The starting design is a nanobody set against a small ubiquitin-related modifier from Lolium. Its CDR2 lies along an acidic loop and a short helix, while CDR1, CDR3 and part of the framework gather around a neighboring turn. All structures and binding outcomes here are computed, not measured.

Target: MSGVTSGGGGGDGRMNVKVKGQDGEEVFFRVKGSTRLKKLMNAYCDHKSMRANSFVFLFDGHRINGEQTPGELEMEEGDTIAAMLPQTGG

Starting design: QVQLVESGGGLVQPGGSLRLSCAASGFTFSLYTMNWYRQVPGQGLEWVTSIYPRGNTIYADSVKGRFTVSRDNPKSTVSLQMNSLKPEDTGVYYCMAIRRGETREQHWGQGTQVTVSS

Computed backbone of the complex, before any changes:
């Protein structure tokens, strides 16, 4: 049971990464380690019927940006990204 | 039982350097992403840098090229080399550990003061 490996099937592997909103909903995305995270972030915004860049995304205690990749952040199968609405001061 | 203890802070002139250290105990260090944050007077906590279990690093734009984070998993330590220090780098620096891929379990050190002043 301790044999969790990085990546889902296929070697260069796609993996399931979940985005958890403040509402508690978890949305799953299948991505490669080389996928620019903007793709996931945009897909999440579309899923929530929100404009691009509507959310702040956090992973392992820090804000991530769209030019980063799962590989650079050492993401693995089943990892969670938190999605949060920024303060709407305007 | 979890402990993070920062050290290495001090007073330094602009342009100087400091090396911070964070000693960890009470958890399996190699499973954790290690972060440095800083508390700037009059502002909230600011993320500075992260280093992942296998050694990948990321940096806030304000410190890129000046700061270097490293970890020594066998010794359960993370270090932050800070070069070309500026007055705006002044603050209390905290080490924070979070288990990779989770969003809730954060462990914080007590902080070490860095003061950059001429």
């Amino acid at each position: 049971m301790s044999g969790v490996t990085s990546g889902g099937g296929g070697g260069d592997g796609r993996m399931n990464v979940k985005v958890k909103g403040q509402d508690g909903e978890e949305v799953f995305f299948r991505v490669k380690g080389s996928t620019r995270l903007k793709k996931l972030m945009n897909a999440y915004c579309d899923h929530k019927s929100m404009r691009a860049n509507s959310f702040v995304f956090l992973f392992d205690g820090h804000r991530i940006n769209g030019e980063q990749t799962p590989g650079e952040l050492e993401m693995e199968e089943g990892d969670t990204i938190a999605a949060m609405l920024p303060q709407t001061g305007g | 039982q979890v402990q993070l203890v920062e050290s290495g802070g001090g007073l330094v002139q602009p342009g100087g350097s400091l090396r911070l250290s964070c000693a960890a105990s009470g958890f399996t260090f190699s499973l954790y992403t290690m972060n440095w944050y800083r508390q700037v007077p009059g502002q909230g906590l600011e993320w500075v840098t992260s280093i992942y279990p296998r050694g990948n690093t990321i940096y806030a734009d304000s410190v890129k090229g000046r700061f270097t984070v490293s970890r020594d998993n066998p010794k359960s330590t993370v270090s932050l080399q800070m070069n070309s220090l500026k007055p705006e780098d002044t603050g209390v620096y905290y080490c924070m550990a979070i288990r990779r891929g989770e969003t809730r379990e954060q462990h914080w050190g007590q902080g070490t003061q860095v003061t950059v002043s001429s």

Numbering runs sequentially along each chain, without an antibody scheme. The binder's Thr33, Asn35 and Gly101 hydrogen-bond to target Asp60, and its Arg54 and Arg100 form salt bridges with target Glu76. Every mutation is in the binder, and each design is built on and compared with the baseline, the best design so far.

Problem: How does p.Tyr52Leu/p.Ile98Leu/p.Arg99His fare?

Solution: The calculation disfavors it. In CDR2, Tyr52 touches target Phe59, Asp60, His62, Leu73 and Glu74, but leucine reaches only Leu73 and Glu74. In CDR3, Leu98 still meets target Asp60, and His99 makes no lasting contact. The binder shifts, its Thr33 leaving target Asp60 as its Arg100 moves in.

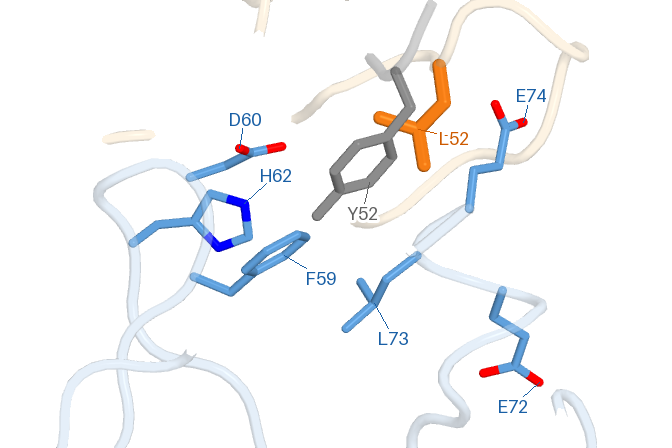
Mutation p.Tyr52Leu near target Phe59, His62 and Leu73, with the old side chain gray, the new one orange and target residues blue. Only one of the repeated predictions is pictured each time, with dashes for its possible hydrogen bonds; only those that persist from model to model count as bonds in the text.

Problem: What does p.Tyr52His do alone?

Solution: Binding becomes far less likely, by the model, which cannot place the binder reliably. Histidine's smaller, polar ring may cover target Phe59 and Leu73 poorly.

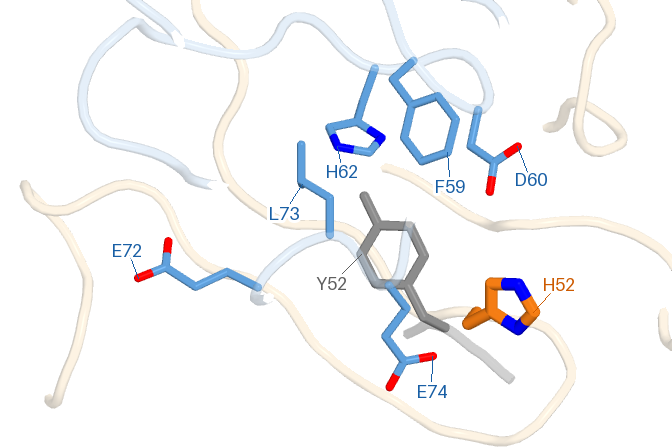
Mutation p.Tyr52His near target Phe59, His62 and Leu73.

Problem: What follows from p.Thr33Ile in CDR1?

Solution: It is strongly disfavored by the calculation, and no dependable complex emerges. Isoleucine lacks the hydroxyl that bonds to target Asp60, probably leaving that carboxylate short of a partner.

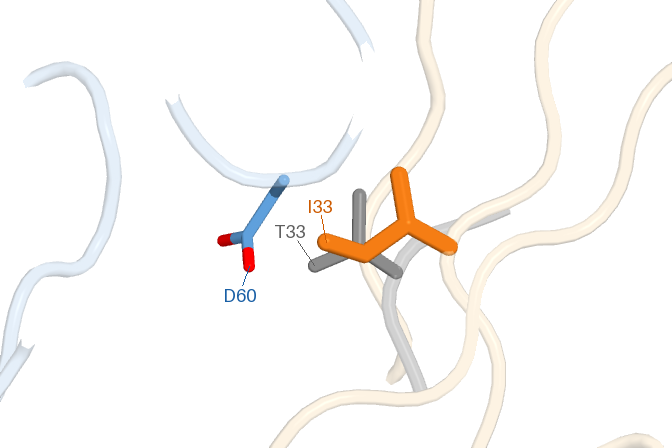
Mutation p.Thr33Ile beside target Asp60.

Problem: How does p.Ser50Phe in CDR2 compare?

Solution: This design is much less likely to bind, by the model, and its placement is uncertain. Ser50 only grazes target His62, but there may be no room for a ring.

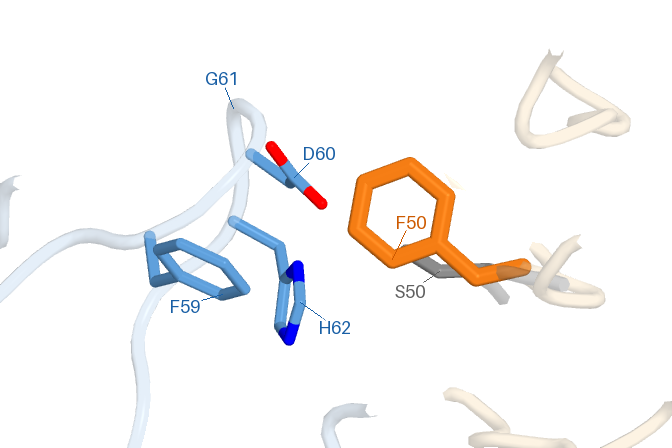
Mutation p.Ser50Phe near target Gly61 and His62.

Problem: What comes of p.Asn35Tyr/p.Pro53Tyr/p.Gly101Phe?

Solution: The calculation heavily disfavors it and finds no convincing arrangement. In the baseline, Asn35 and Gly101 bond to target Asp60, while Pro53 brushes target Glu74. The new rings may crowd the interface, though none can be blamed individually.

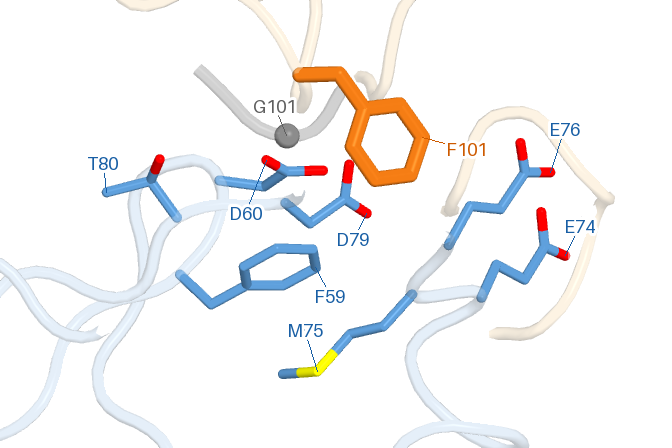
Mutation p.Gly101Phe, overlaid on the baseline pose, near target Asp60, Asp79 and Thr80.

Problem: What is the effect of p.Asn56Arg in CDR2?

Solution: By the model, binding is far less likely, with no trustworthy pose. Asn56 bonds to the backbone of target Gly71 and Glu72. A short amide probably fits there better than a long cation, despite the nearby acids.

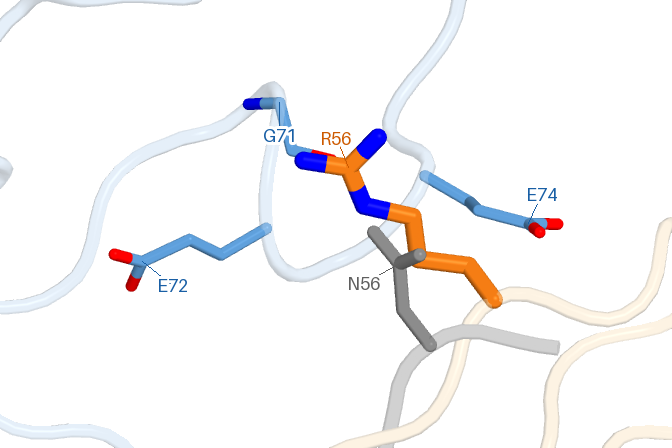
Mutation p.Asn56Arg near target Gly71, Glu72 and Glu74.

Problem: How does p.Tyr52Arg fare?

Solution: The calculation favors it, and it becomes the baseline. Arginine gives up target His62 and Leu73 but keeps Phe59, forms salt bridges with Asp60 and Asp79, and bonds to the Glu74 backbone. That charge pairing plausibly outweighs the bonds to target Glu74 that binder Arg54 and Gly55 lose as the pose shifts.

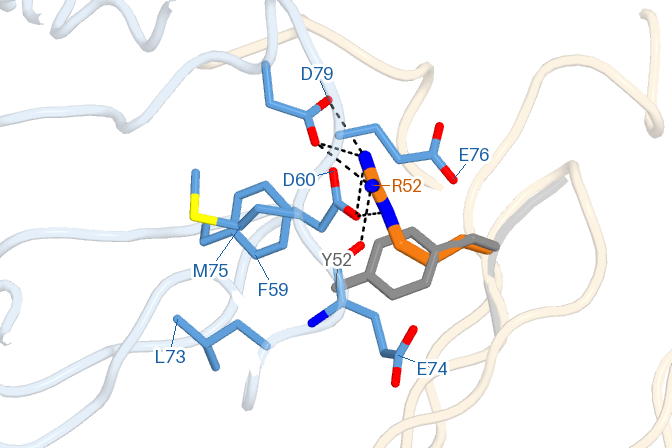
Mutation p.Tyr52Arg, with the old binder overlaid on the new pose, near target Phe59, Asp60 and Asp79.

Problem: What does p.Thr33Arg do?

Solution: It makes binding much less likely, by the model, and leaves the pose unresolved. Arginine complements target Asp60 in charge but is probably too long to replace threonine's close hydrogen bond.

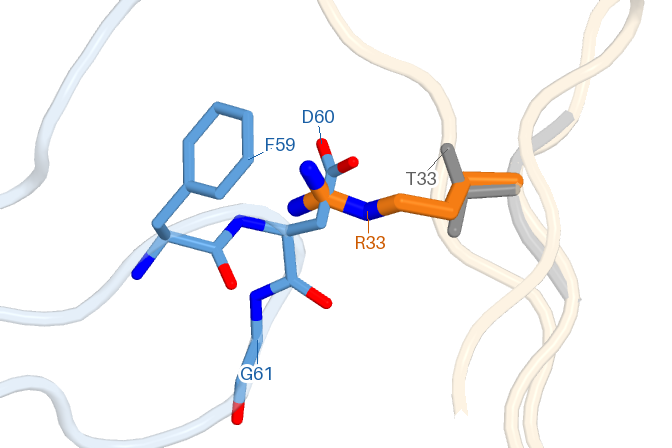
Mutation p.Thr33Arg, overlaid on the baseline pose, beside target Asp60.

Problem: How does p.Asn56His/p.Arg100Phe/p.Gly101Asp compare?

Solution: The calculation strongly disfavors it, yielding no reliable complex. Baseline Asn56 bonds to target Glu74 and Glu76, and Arg100 pairs with target Asp79. Removing that cation while adding an acid near target Thr80 plausibly suits this negative surface poorly.

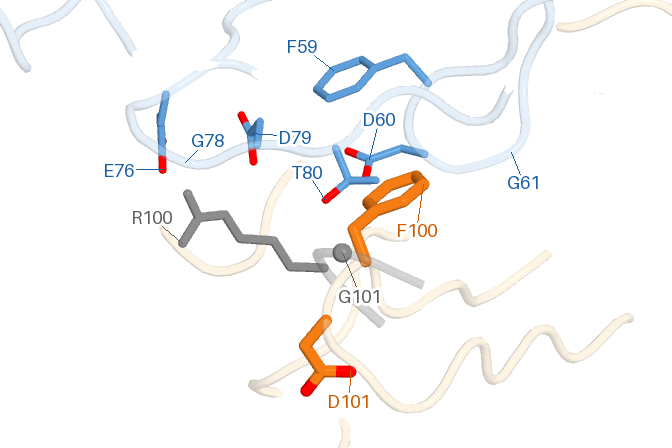
Mutations p.Arg100Phe/p.Gly101Asp, overlaid on the baseline pose, near target Asp60, Asp79 and Thr80.

Problem: What follows from p.Arg54Glu/p.Thr57Asn/p.Gly101Ala?

Solution: This design is far less likely to bind, by the model, with no credible placement. Thr57 and Gly101 only skim the target, whereas Arg54 pairs with target Glu76. Repulsion from the charge reversal is a plausible but untested cause.

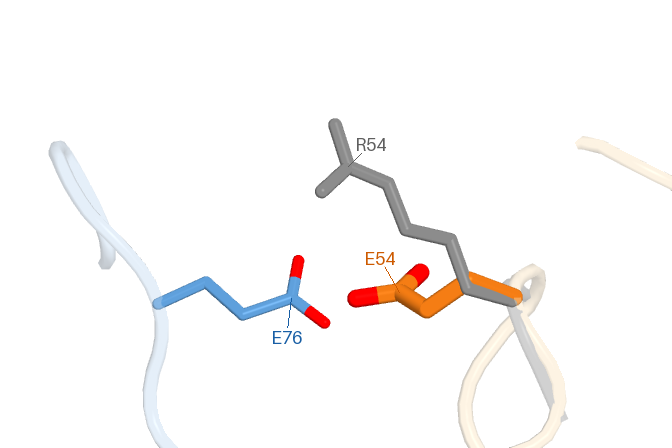
Mutation p.Arg54Glu, overlaid on the baseline pose, beside target Glu76.

Problem: What comes of p.Leu31Asp/p.Arg52Phe/p.Thr57Arg?

Solution: It is favored by the calculation and carried forward. Phe52 trades arginine's salt bridges for contact across target Phe59, Asp60, His62, Leu73 and Glu74. The pose shifts, and binder Arg54 and Gly55 regain their backbone bonds to target Glu74. Asp31 and Arg57 make no persistent contact, so the ring is the likeliest contributor, although it is not tested alone.

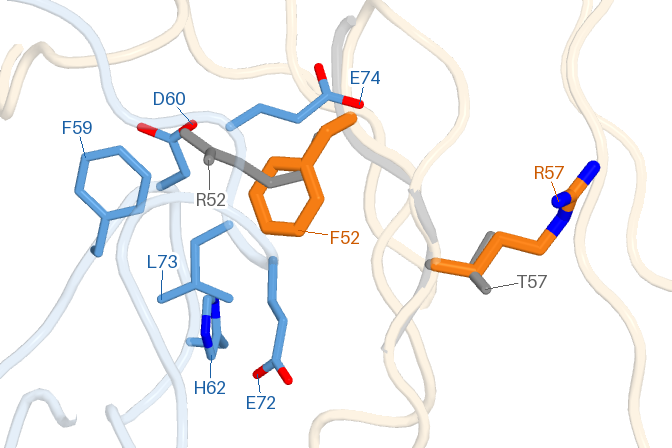
Mutations p.Arg52Phe/p.Thr57Arg, with the old binder overlaid on the new pose, near target Phe59, Leu73 and Glu74.

Problem: How does p.Thr33Arg/p.Phe52Lys/p.Arg100Asn fare?

Solution: The calculation disfavors it sharply and settles on no clear pose. It removes the hydroxyl facing target Asp60, the ring against Phe59 and the cation pairing with Glu76 and Asp79. Arg33, already damaging alone, may be explanation enough.

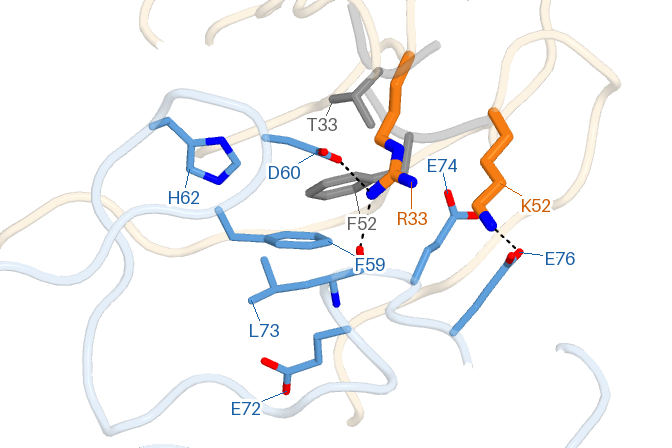
Mutations p.Phe52Lys/p.Thr33Arg near target Phe59, Asp60 and Leu73.

Problem: What is the effect of p.Ile98Val/p.Glu102Ser/p.Gln106Glu in CDR3?

Solution: Binding is more likely, by the model, making this the baseline. The contacts do not explain why: position 98 still rests against target Asp60, 102 still grazes it, and 106 stays clear. Losing an acid near target Asp60 might ease repulsion.

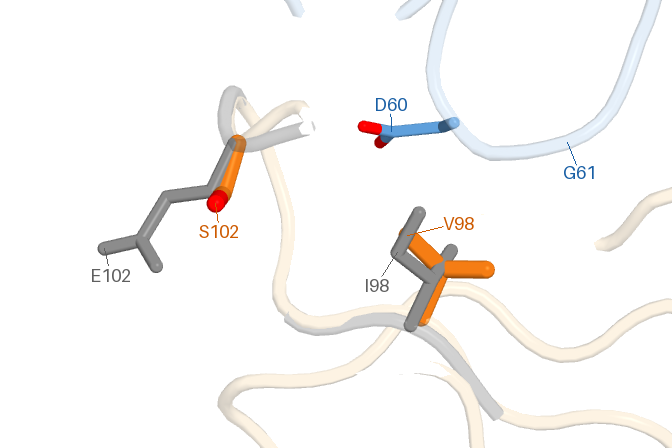
Mutations p.Ile98Val/p.Glu102Ser near target Asp60 and Gly61.

Problem: What does the reversion p.Val98Ile do?

Solution: The calculation is essentially indifferent, so Val98 stays. Both side chains lie against target Asp60, suggesting that the preceding gain comes from Ser102, Glu106 or both.

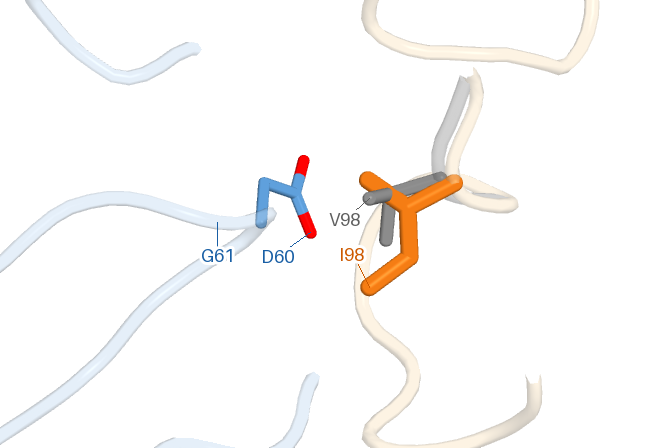
Mutation p.Val98Ile near target Asp60 and Gly61.

Problem: How does p.Thr33Ser/p.Phe52Ala/p.Thr103Val compare?

Solution: It is much less likely to bind, by the model. Ser33 keeps the bond to target Asp60, and Val103 keeps touching target Thr80 and Ala82. Ala52, however, loses target Phe59, Asp60 and Leu73, so the missing ring is the probable cause.

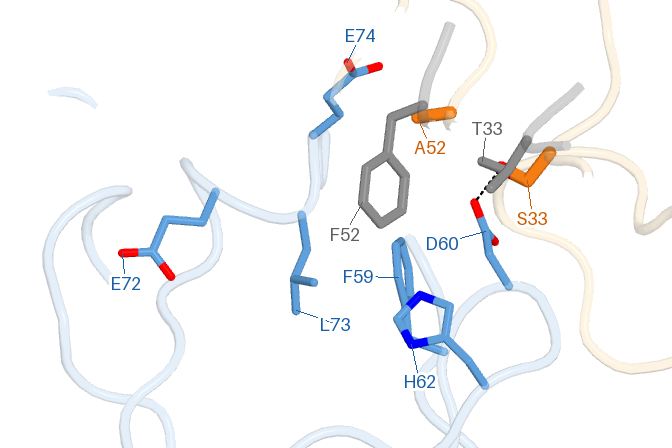
Mutations p.Phe52Ala/p.Thr33Ser near target Phe59, Asp60 and Leu73.

Problem: What follows from p.Phe52Tyr/p.Arg57Thr/p.Val98Leu?

Solution: The calculation strongly disfavors it. Tyr52 bonds to target His62 but leaves Phe59 and Asp60, while position 57 remains out of contact. Binder Thr33 and Asn35 lose target Asp60, and binder Arg100 moves onto it. The earlier Leu98 design rearranges similarly, hinting that leucine's shape disturbs this site, though both designs also alter position 52.

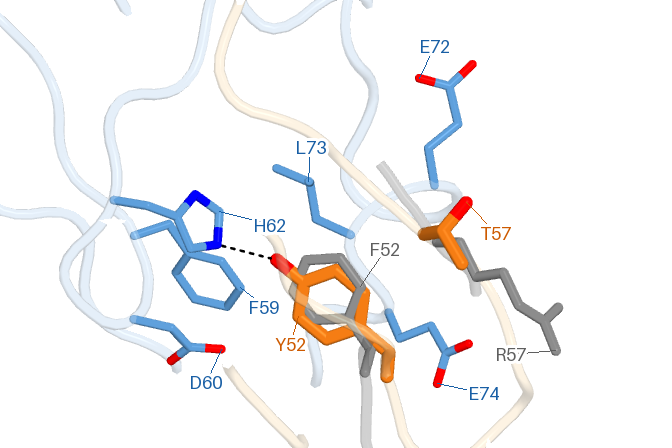
Mutations p.Phe52Tyr/p.Arg57Thr near target Phe59, His62 and Glu74.

Problem: What comes of p.Pro53Arg/p.Ile58Val/p.Arg100Tyr?

Solution: By the model, it is far less likely to bind, and its position is uncertain. Pro53 only brushes the target, but Ile58 covers target His62 and Leu73, and Arg100 pairs with target Glu76 and Asp79. Losing those salt bridges is one plausible cause.

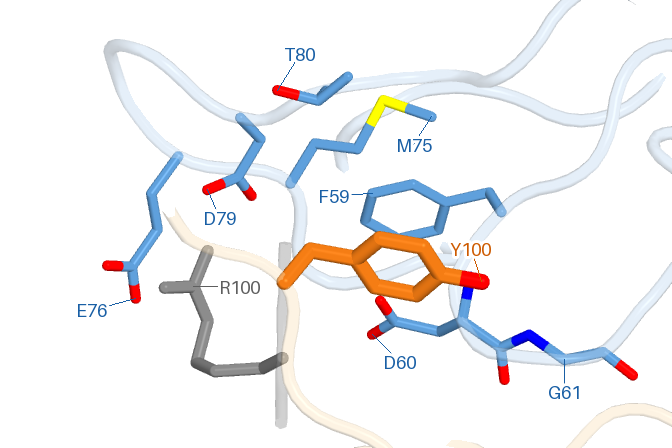
Mutation p.Arg100Tyr, overlaid on the baseline pose, near target Glu76 and Asp79.

Problem: How does p.Arg54Lys fare?

Solution: It is about equally likely to bind, by the model, and Arg54 is retained. Lysine preserves the backbone bond to target Glu74 and the salt bridge with Glu76, so either long cation seems to serve.

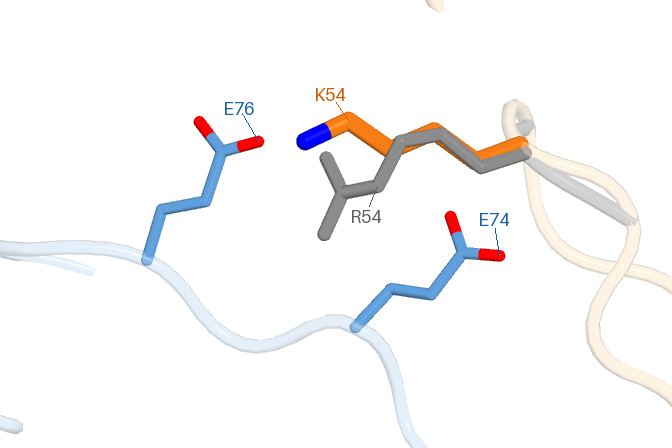
Mutation p.Arg54Lys beside target Glu74 and Glu76.

Problem: What is the effect of p.Asn56Arg/p.Ile58Val/p.Arg100Lys?

Solution: The calculation heavily disfavors it. Lys100 keeps the salt bridges with target Glu76 and Asp79, but Arg56 loses the bond to the target Glu72 backbone, and Val58 no longer reaches target Leu73. Arg56 is the leading suspect, given its result alone.

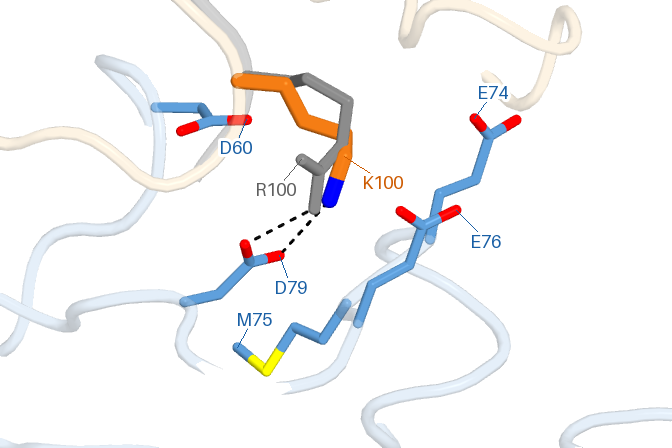
Mutation p.Arg100Lys near target Glu76 and Asp79.

The best design overall carries p.Leu31Asp/p.Tyr52Phe/p.Thr57Arg/p.Ile98Val/p.Glu102Ser/p.Gln106Glu. The calculation favors it strongly over the start and models its interface with confidence.

Final design: QVQLVESGGGLVQPGGSLRLSCAASGFTFSDYTMNWYRQVPGQGLEWVTSIFPRGNRIYADSVKGRFTVSRDNPKSTVSLQMNSLKPEDTGVYYCMAVRRGSTREEHWGQGTQVTVSS

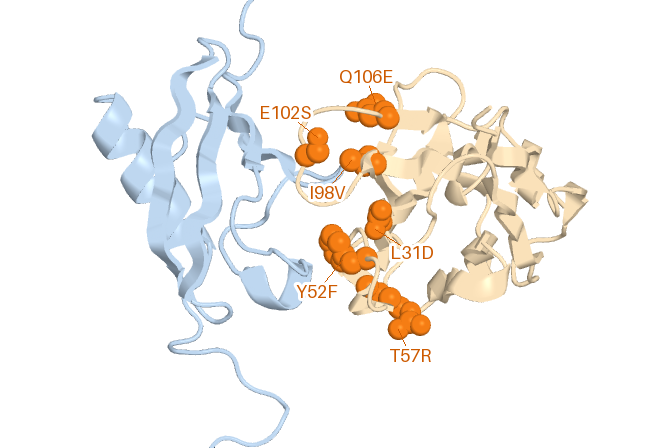
The whole final complex, with the target pale blue, the binder pale orange and side chains that differ from the start as orange spheres.

Against this target, the predictions favor small polar partners for its Asp60, supplied by binder Thr33 and Asn35, with valine or isoleucine alongside at 98. Binder position 52 does best in designs with phenylalanine spanning target Phe59 and Leu73, though arginine offers an alternative through salt bridges. Binder Asn56 suits the target's Gly71 and Glu72 backbone, and binder Ile58 covers its His62 and Leu73. Long cations at binder 54 and 100 meet target Glu76 and Asp79.

The predictions argue against isoleucine or arginine at binder 33, phenylalanine at 50, histidine at 52 and arginine at 56. Less certainly, since these mutations come only in combinations, they discourage alanine at 52, leucine at 98 and loss of the positive charge at 54 or 100. On this acidic surface, a cation appears to help only where its length and shape also fit.